Engineer: The target is a resolvase HTH domain-containing protein from Flavobacteriaceae, possibly just one domain of it.

Target sequence: MSDHWKTHPNFEGLQIKADGSKIKYKGKLLNIKIHKGKTGKLMKKVSFNRSQYSVPKLILETYGEPMPEGRHYATYKDGNIENLHPDNLYWNKTHIITKERKFENDLKSSKLTKDQTYSAFVSHSKGIPISKIAENYKVSDMTVYRAIQRLKRKIENNN

Starting minibinder sequence: SEAARILDDIMEAAKQKDMDDFQYNLYDLKELAGQLPNNEFAPGYLAQIQDLREKIGQADSKEELYRLMEELYEVLEEFEEAFEAAAQ

A model of the two together, with the target as the first chain:
């Protein structure tokens, strides 16, 4: 009975095993990877069609009810990420941002120095992507972008 | 700030082409903006961000992804400025 496969309603070629243990895309088994989320919690994901997708969400969309209107999260009834059986999953409206997630993001929000900001502006003007600049300074992309935009506005206002 | 954190997370999801995580953070952003008394700025930006999510998920090349990311940076920074102005 658990050997049955069902096609995901929104992704042609995506099939999910009835017990939630395996996922195929166009006949090829996908690797279910464990990703450490921003709160430190482990999350299971698969990659196909050049994107990453949440495994419990895909399972619920296939074997459960469609996601209700509004924001919902696929959640484990028993809290065990190893238990992917559709009966252990449900749509939960609440996603609470934790203290640890806030702390980690604050570290990535560190400001650039004036010299770093000028260097970032010059590099971006020469066509270097923001994401490469951010990697170099170990800050978020948005930190770099915010710094560059602030510098541009300062230059425009100075005469 | 909590808005700035959510925006950083959206940008990271875009870089990783993690469209589920993108969508979850977009829901968080919508809820956060909805808590403001003067939140009329938000639906337009949220619609633009939603549209960029779809385009980023379909990007076929690094060049297209980086171009879409440049658009996303701009919209997110504009949202942040509007959010902070409304929150004062």

Analyst: All structures and effects discussed here come from computation, and none from experiment.

Engineer: What does p.Lys15Leu do, in the binder's first helix?

Analyst: Predicted affinity falls. Lys15 rests against the target's Ser131 and Asp141 and forms a salt bridge with the aspartate. Leucine has no charge to offer that acid, which may be why the mutant cannot be placed reliably on the target.

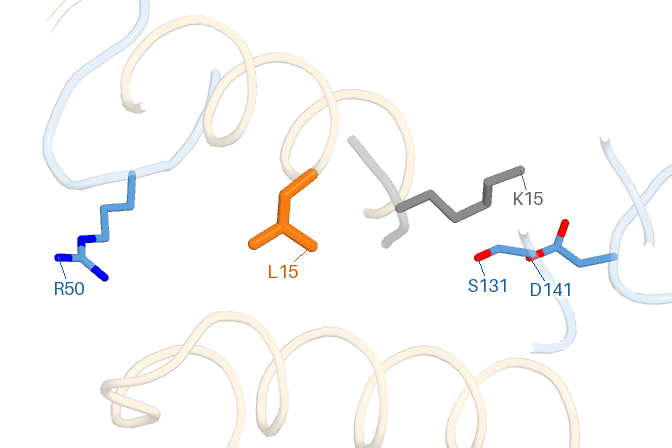
The p.Lys15Leu mutant overlaid on the baseline pose near target Arg50, Ser131 and Asp141, with the old side chain gray, the new one orange and target residues blue. These views use one predicted model apiece and draw its polar contacts as dashes; the text counts only contacts that most of the models share.

Engineer: And p.Leu7Ile + p.Lys15Asn, both in that helix?

Analyst: This mutant underperforms in silico, and its placement is uncertain. Leu7 only grazes the target's Met142, while asparagine at 15 is polar but too short and neutral to reproduce the lysine's salt bridge. That loss is a plausible cause, though the two mutations are not separated.

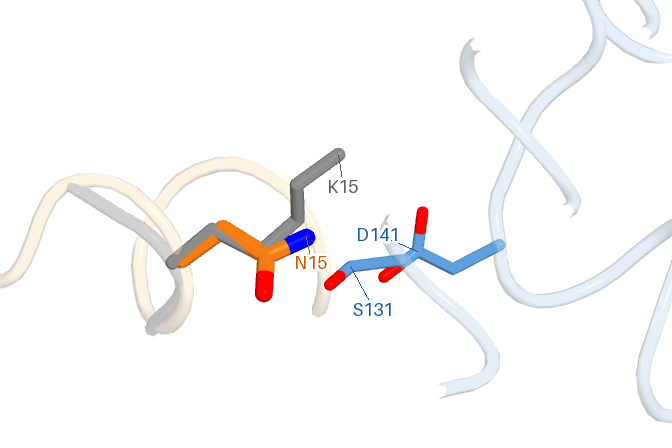
The p.Lys15Asn mutation overlaid on the baseline pose, beside target Ser131 and Asp141.

Engineer: What about p.Glu77Ile, in the fourth helix?

Analyst: Predicted affinity rises, and this becomes the baseline. Glu77 lies against the target's Tyr145 and Gln149 and pairs with Arg153. Isoleucine gives up that salt bridge and nestles against Met142, Tyr145 and Arg146, suggesting that this helical face rewards nonpolar packing. Elsewhere, binder Asp8 gains a hydrogen bond to target Ser140, while binder Met11 and Lys15 lose some packing.

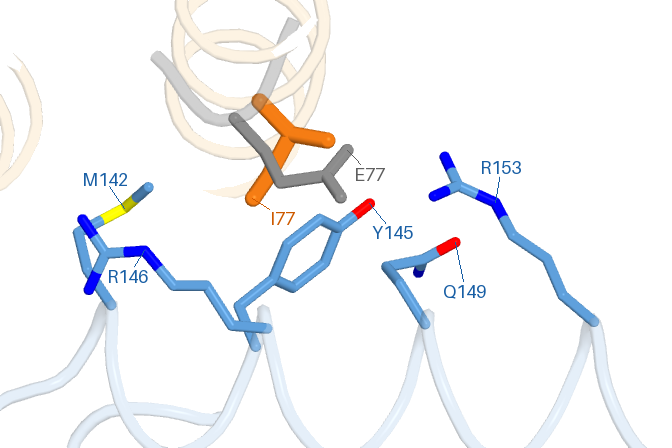
The p.Glu77Ile mutation among target Met142, Tyr145, Arg146, Gln149 and Arg153.

Engineer: How does p.Tyr66Leu fare, earlier in the same helix?

Analyst: It underperforms the new baseline in silico. Both side chains lean on Pro129 in a target loop, so the contacts do not explain the drop. An aromatic ring may simply cover proline better.

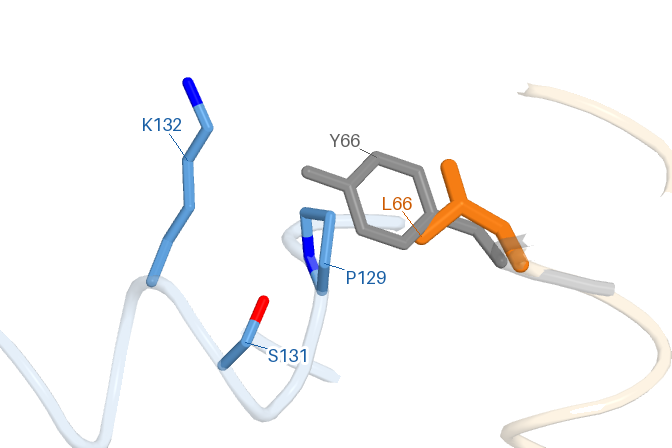
The p.Tyr66Leu mutation near target Pro129, Ser131 and Lys132.

Engineer: What comes of p.Asn25His + p.Tyr27Arg, in the second helix?

Analyst: Predicted affinity falls steeply, and no dependable binding mode emerges. In the baseline, Asn25 just brushes the target's Lys99, and Tyr27 lies against its Met67 and Arg71. An arginine at 27 could be repelled by Arg71, but the histidine may also contribute.

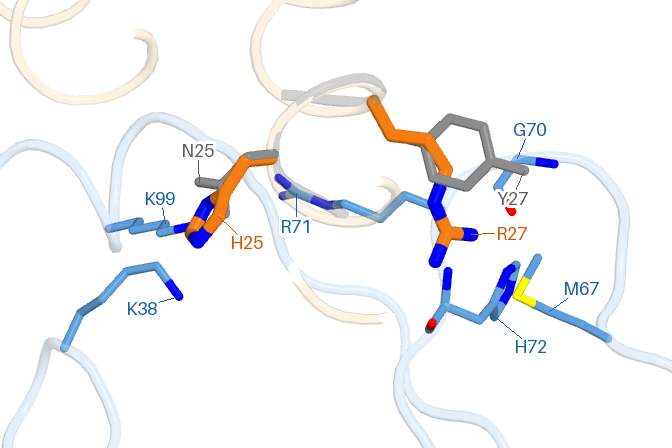
The p.Asn25His + p.Tyr27Arg mutant overlaid on the baseline pose, near target Met67, Arg71 and Lys99.

Engineer: What happens with p.Lys15Gly?

Analyst: It underperforms in silico by a wide margin. The packing and salt bridge with the target's Asp141 vanish, and glycine makes no lasting contact. Leucine, asparagine and glycine all remove the positive charge, which points to that pairing as important. Glycine probably loosens the helix as well.

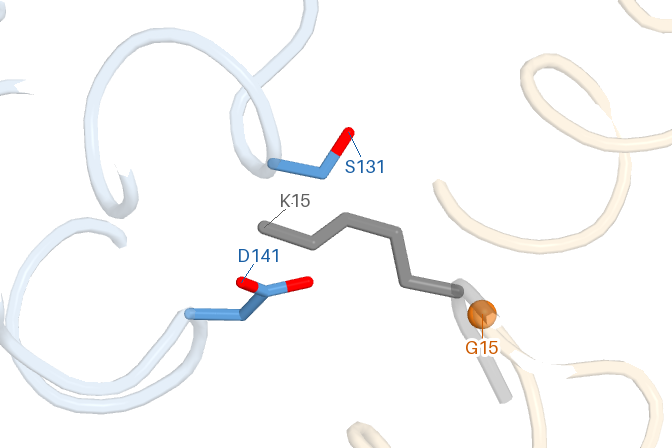
The p.Lys15Gly mutation beside target Ser131 and Asp141.

Engineer: And p.Glu31Leu, in the second helix?

Analyst: Predicted affinity falls. Glu31 pairs with the target's Arg71 in the starting design, but in the current baseline it has no persistent contact, and neither does leucine. Binder Tyr27 does lose its packing against Arg71, so the cost may be indirect.

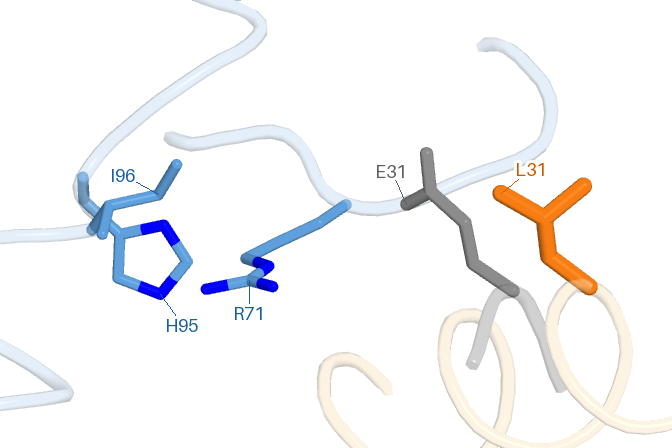
The p.Glu31Leu mutation near target Arg71, His95 and Ile96.

Engineer: What about p.Gln58Arg + p.Tyr73Arg, in the third and fourth helices?

Analyst: The pair badly underperforms in silico, leaving the docking unresolved. Gln58 only skims the target's Asn49 and Arg50. The binder's Tyr73, however, fits against target Ile130, Asp141 and Tyr145 and hydrogen-bonds to Asp141. Losing a ring that does both jobs is the likelier cause, although neither mutation is tested alone.

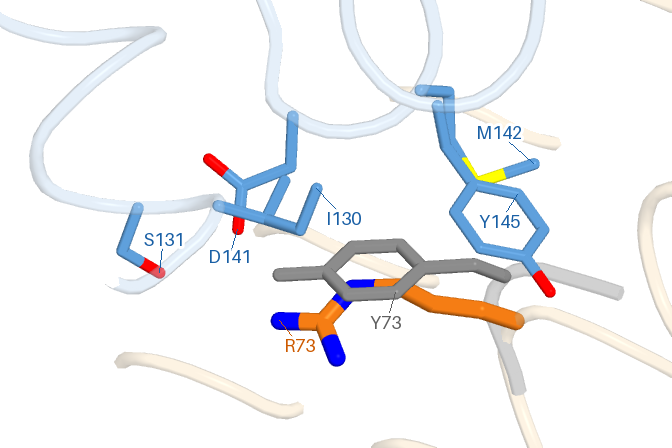
The p.Tyr73Arg mutation among target Ile130, Ser131, Asp141, Met142 and Tyr145.

Engineer: How does p.Asp21Glu + p.Met69Leu compare, in the second and fourth helices?

Analyst: Predicted affinity falls. Asp21 makes only glancing contact with the target's Lys38, and the longer glutamate reaches Arg101 for a salt bridge. But Leu69 loses methionine's light touch on target Ser131 and Asp141, while binder Asp20 and Ile77 come away from target Tyr53 and Met142, respectively. The lost packing may outweigh the new bridge, with neither mutation singled out.

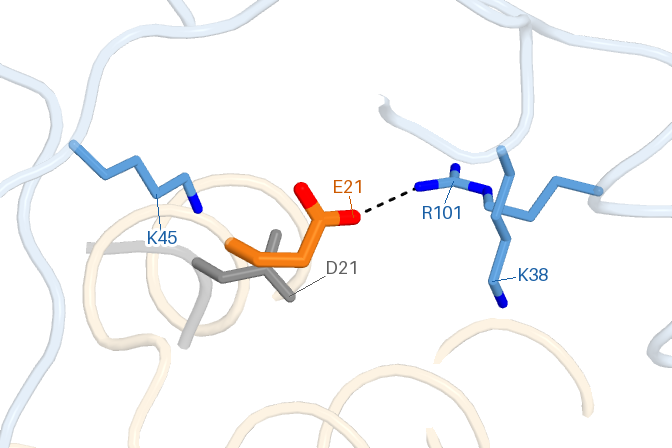
The p.Asp21Glu mutation near target Lys38, Lys45 and Arg101.

Engineer: What does p.Tyr27Leu do?

Analyst: Predicted affinity is essentially unchanged, and the baseline stays. Tyrosine's packing against the target's Met67 and Arg71 shrinks to a faint contact with Met67, while binder Arg5 picks up target Asn105. The ring therefore seems dispensable, so its loss alone is unlikely to explain the earlier result with p.Asn25His + p.Tyr27Arg.

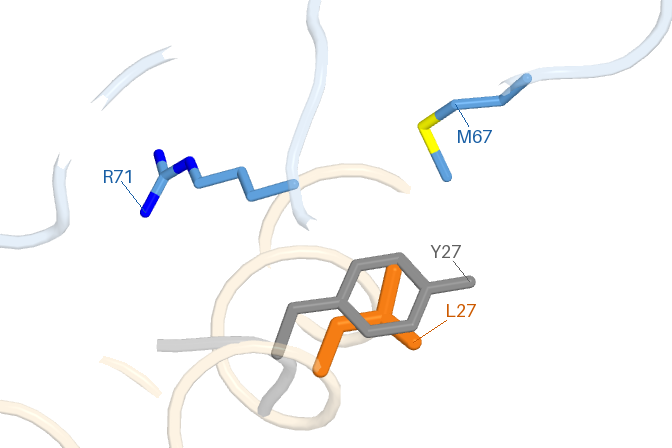
The p.Tyr27Leu mutation beside target Met67 and Arg71.

Engineer: And p.Lys17Arg + p.Tyr73Trp?

Analyst: Predicted affinity falls sharply, with no trustworthy arrangement of the complex. Lys17, in the loop after the first helix, lies against the target's Arg50, hydrogen-bonds to its backbone, and makes a backbone-to-backbone bond with Gln52. At binder position 73, tryptophan is bulkier and lacks tyrosine's hydroxyl for bonding to target Asp141. Both mutants that replace this tyrosine fare poorly, but each carries a second mutation.

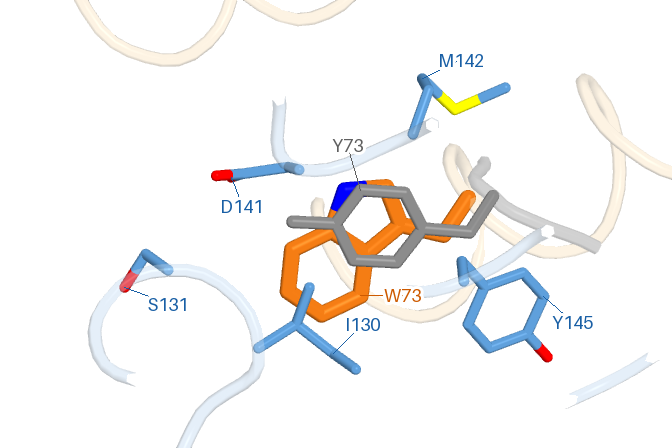
The p.Tyr73Trp mutation among target Ile130, Ser131, Asp141, Met142 and Tyr145.

Engineer: What about p.Glu2Tyr + p.Lys17Tyr?

Analyst: This mutant underperforms in silico. Position 2, at the start of the first helix, has no stable contact either way. Tyr17 keeps the packing on the target's Arg50 and the backbone bond to Gln52, but loses lysine's hydrogen bond to the Arg50 backbone. Binder Gly57 also loses its backbone bond to target Ser51, though binder Lys15 regains Ser131. The missing hydrogen bonds may account for the drop, but a role for Tyr2 cannot be excluded.

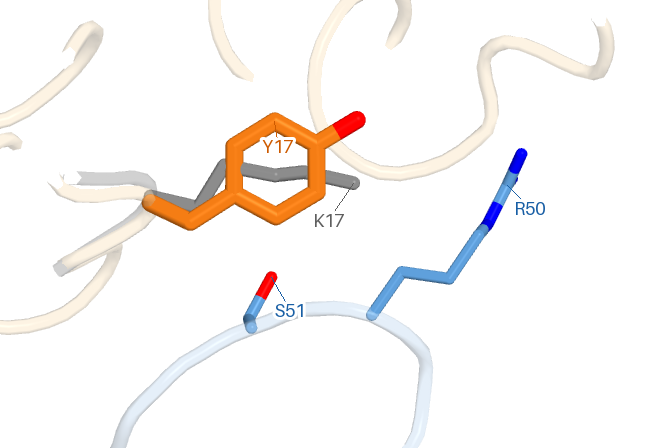
The p.Lys17Tyr mutation beside target Arg50 and Ser51.

Engineer: How does p.Glu74Pro + p.Ile77Phe fare, in the fourth helix?

Analyst: It outperforms the baseline in silico and replaces it. Glu74 scarcely reaches the target's Tyr145, whereas proline sits against it. Phe77 gives up isoleucine's contact with Met142, keeps Tyr145 and Arg146, and extends to Gln149 and Arg153. An aromatic ring plausibly suits that stretch of tyrosine and arginines. Proline usually strains a helix, yet the pair comes out ahead, and the credit cannot be divided. Elsewhere, binder Asp9 gains a salt bridge to target Lys38, while binder Asp8 loses its contacts with Ser140 and Met142.

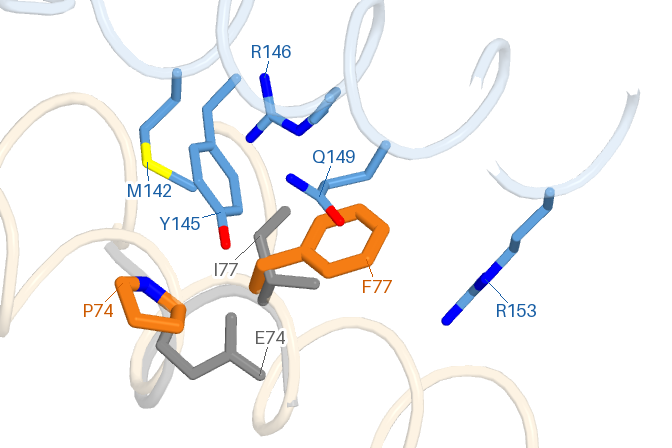
The p.Glu74Pro + p.Ile77Phe mutations near target Met142, Tyr145, Arg146, Gln149 and Arg153.

Engineer: And p.Glu78Gln, right next door?

Analyst: Predicted affinity holds level, so the baseline is kept. Neither side chain engages the target consistently, which probably explains why removing this charge matters little.

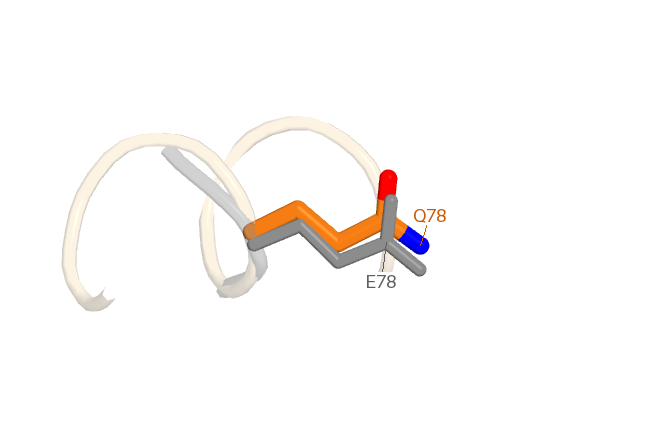
The p.Glu78Gln mutation, with no target residue close enough to be drawn.

Engineer: What does p.Met11Val do, in the first helix?

Analyst: It ties with the baseline in silico and is not carried forward. Valine still fits against the target's Asp141 and Met142, so a smaller nonpolar side chain appears sufficient. Other changes may cancel out: binder Lys15, Tyr66 and Tyr73 gain packing, Glu80 loses some, and hydrogen bonds to target Ser131 and Arg146 disappear.

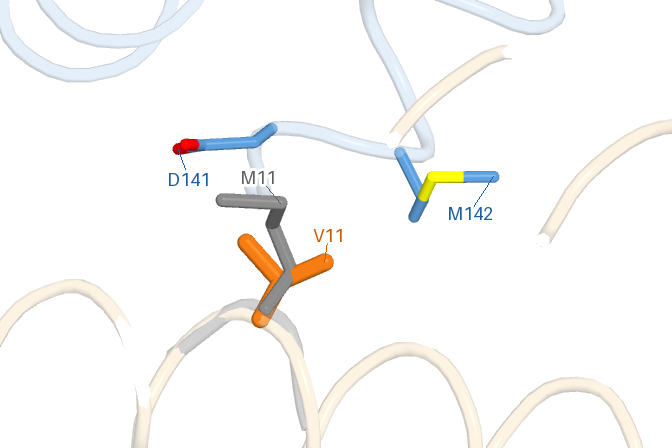
The p.Met11Val mutation beside target Asp141 and Met142.

Engineer: What about p.Arg5Gln + p.Asp18Leu, in the first helix and the following loop?

Analyst: Predicted affinity falls a long way, and the binder adopts a different pose. Arg5 lies against the target's Lys102 and Asn105, despite sharing the lysine's charge. Glutamine removes that repulsion but loses the contacts too. Asp18 forms a salt bridge with target Lys45, whereas leucine only skirts Asp141 in the new arrangement. Either loss could be what dislodges the binder.

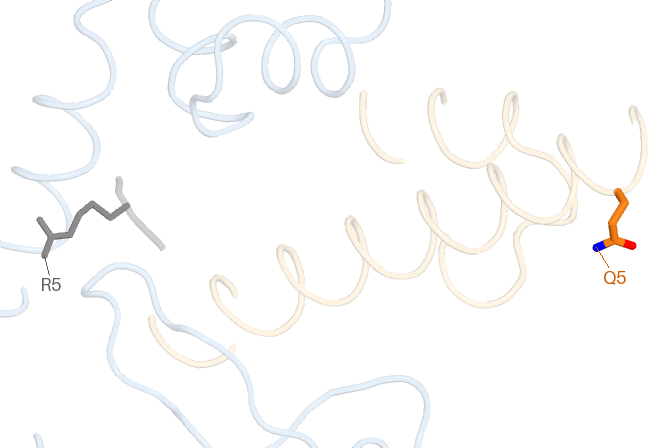
The p.Arg5Gln mutation with the baseline binder overlaid on the new pose, and no target residue close enough to be drawn.

Engineer: Which design is best overall?

Analyst: The one carrying p.Glu74Pro + p.Glu77Phe relative to the start. It far outperforms the starting design in silico, and its interface is predicted with confidence.

Final sequence: SEAARILDDIMEAAKQKDMDDFQYNLYDLKELAGQLPNNEFAPGYLAQIQDLREKIGQADSKEELYRLMEELYPVLFEFEEAFEAAAQ

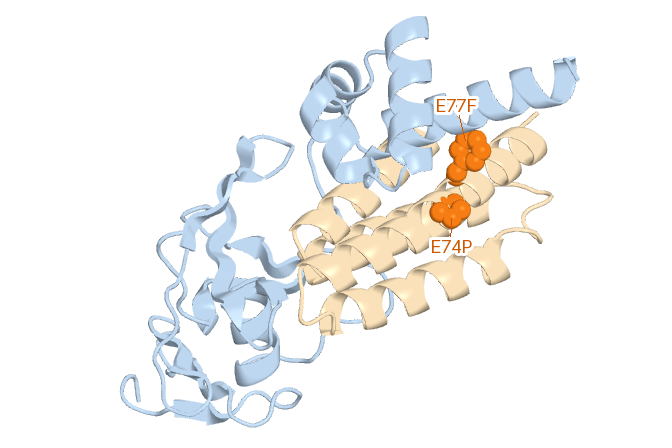
The whole final complex, with the target pale blue, the binder pale orange and the side chains that differ from the start as orange spheres.

Engineer: What does this target want from a binder?

Analyst: The predictions favor nonpolar packing on the target helix bearing Asp141, Met142 and Tyr145, surrounded by complementary charges. Binder position 77 does better with a hydrophobic side chain than with glutamate, and best as phenylalanine alongside Pro74. They also favor lysine at 15 for target Asp141, tyrosine over leucine at 66, and probably tyrosine at 73, which combines packing with hydrogen bonding. Lys17 appears worth keeping for its hold on the target's Arg50 backbone.

Around that core, the modelled complex pairs binder acids with target bases: Asp8 and Glu80 with Arg146, Asp9 with Lys38 and Arg101, Asp18 with Lys45, Asp20 with Lys57, Asp28 with Arg71, and Glu81 with Arg153. Most of these are untested individually. There is room for valine at binder position 11, leucine at 27 and glutamine at 78.

The predictions argue against removing the charge at 15 or putting leucine at 31. Less certainly, since the evidence comes from paired mutations, they disfavor replacing binder Tyr73, placing arginine at 27, changing Arg5 and Asp18 together, and trading existing packing for an extra salt bridge.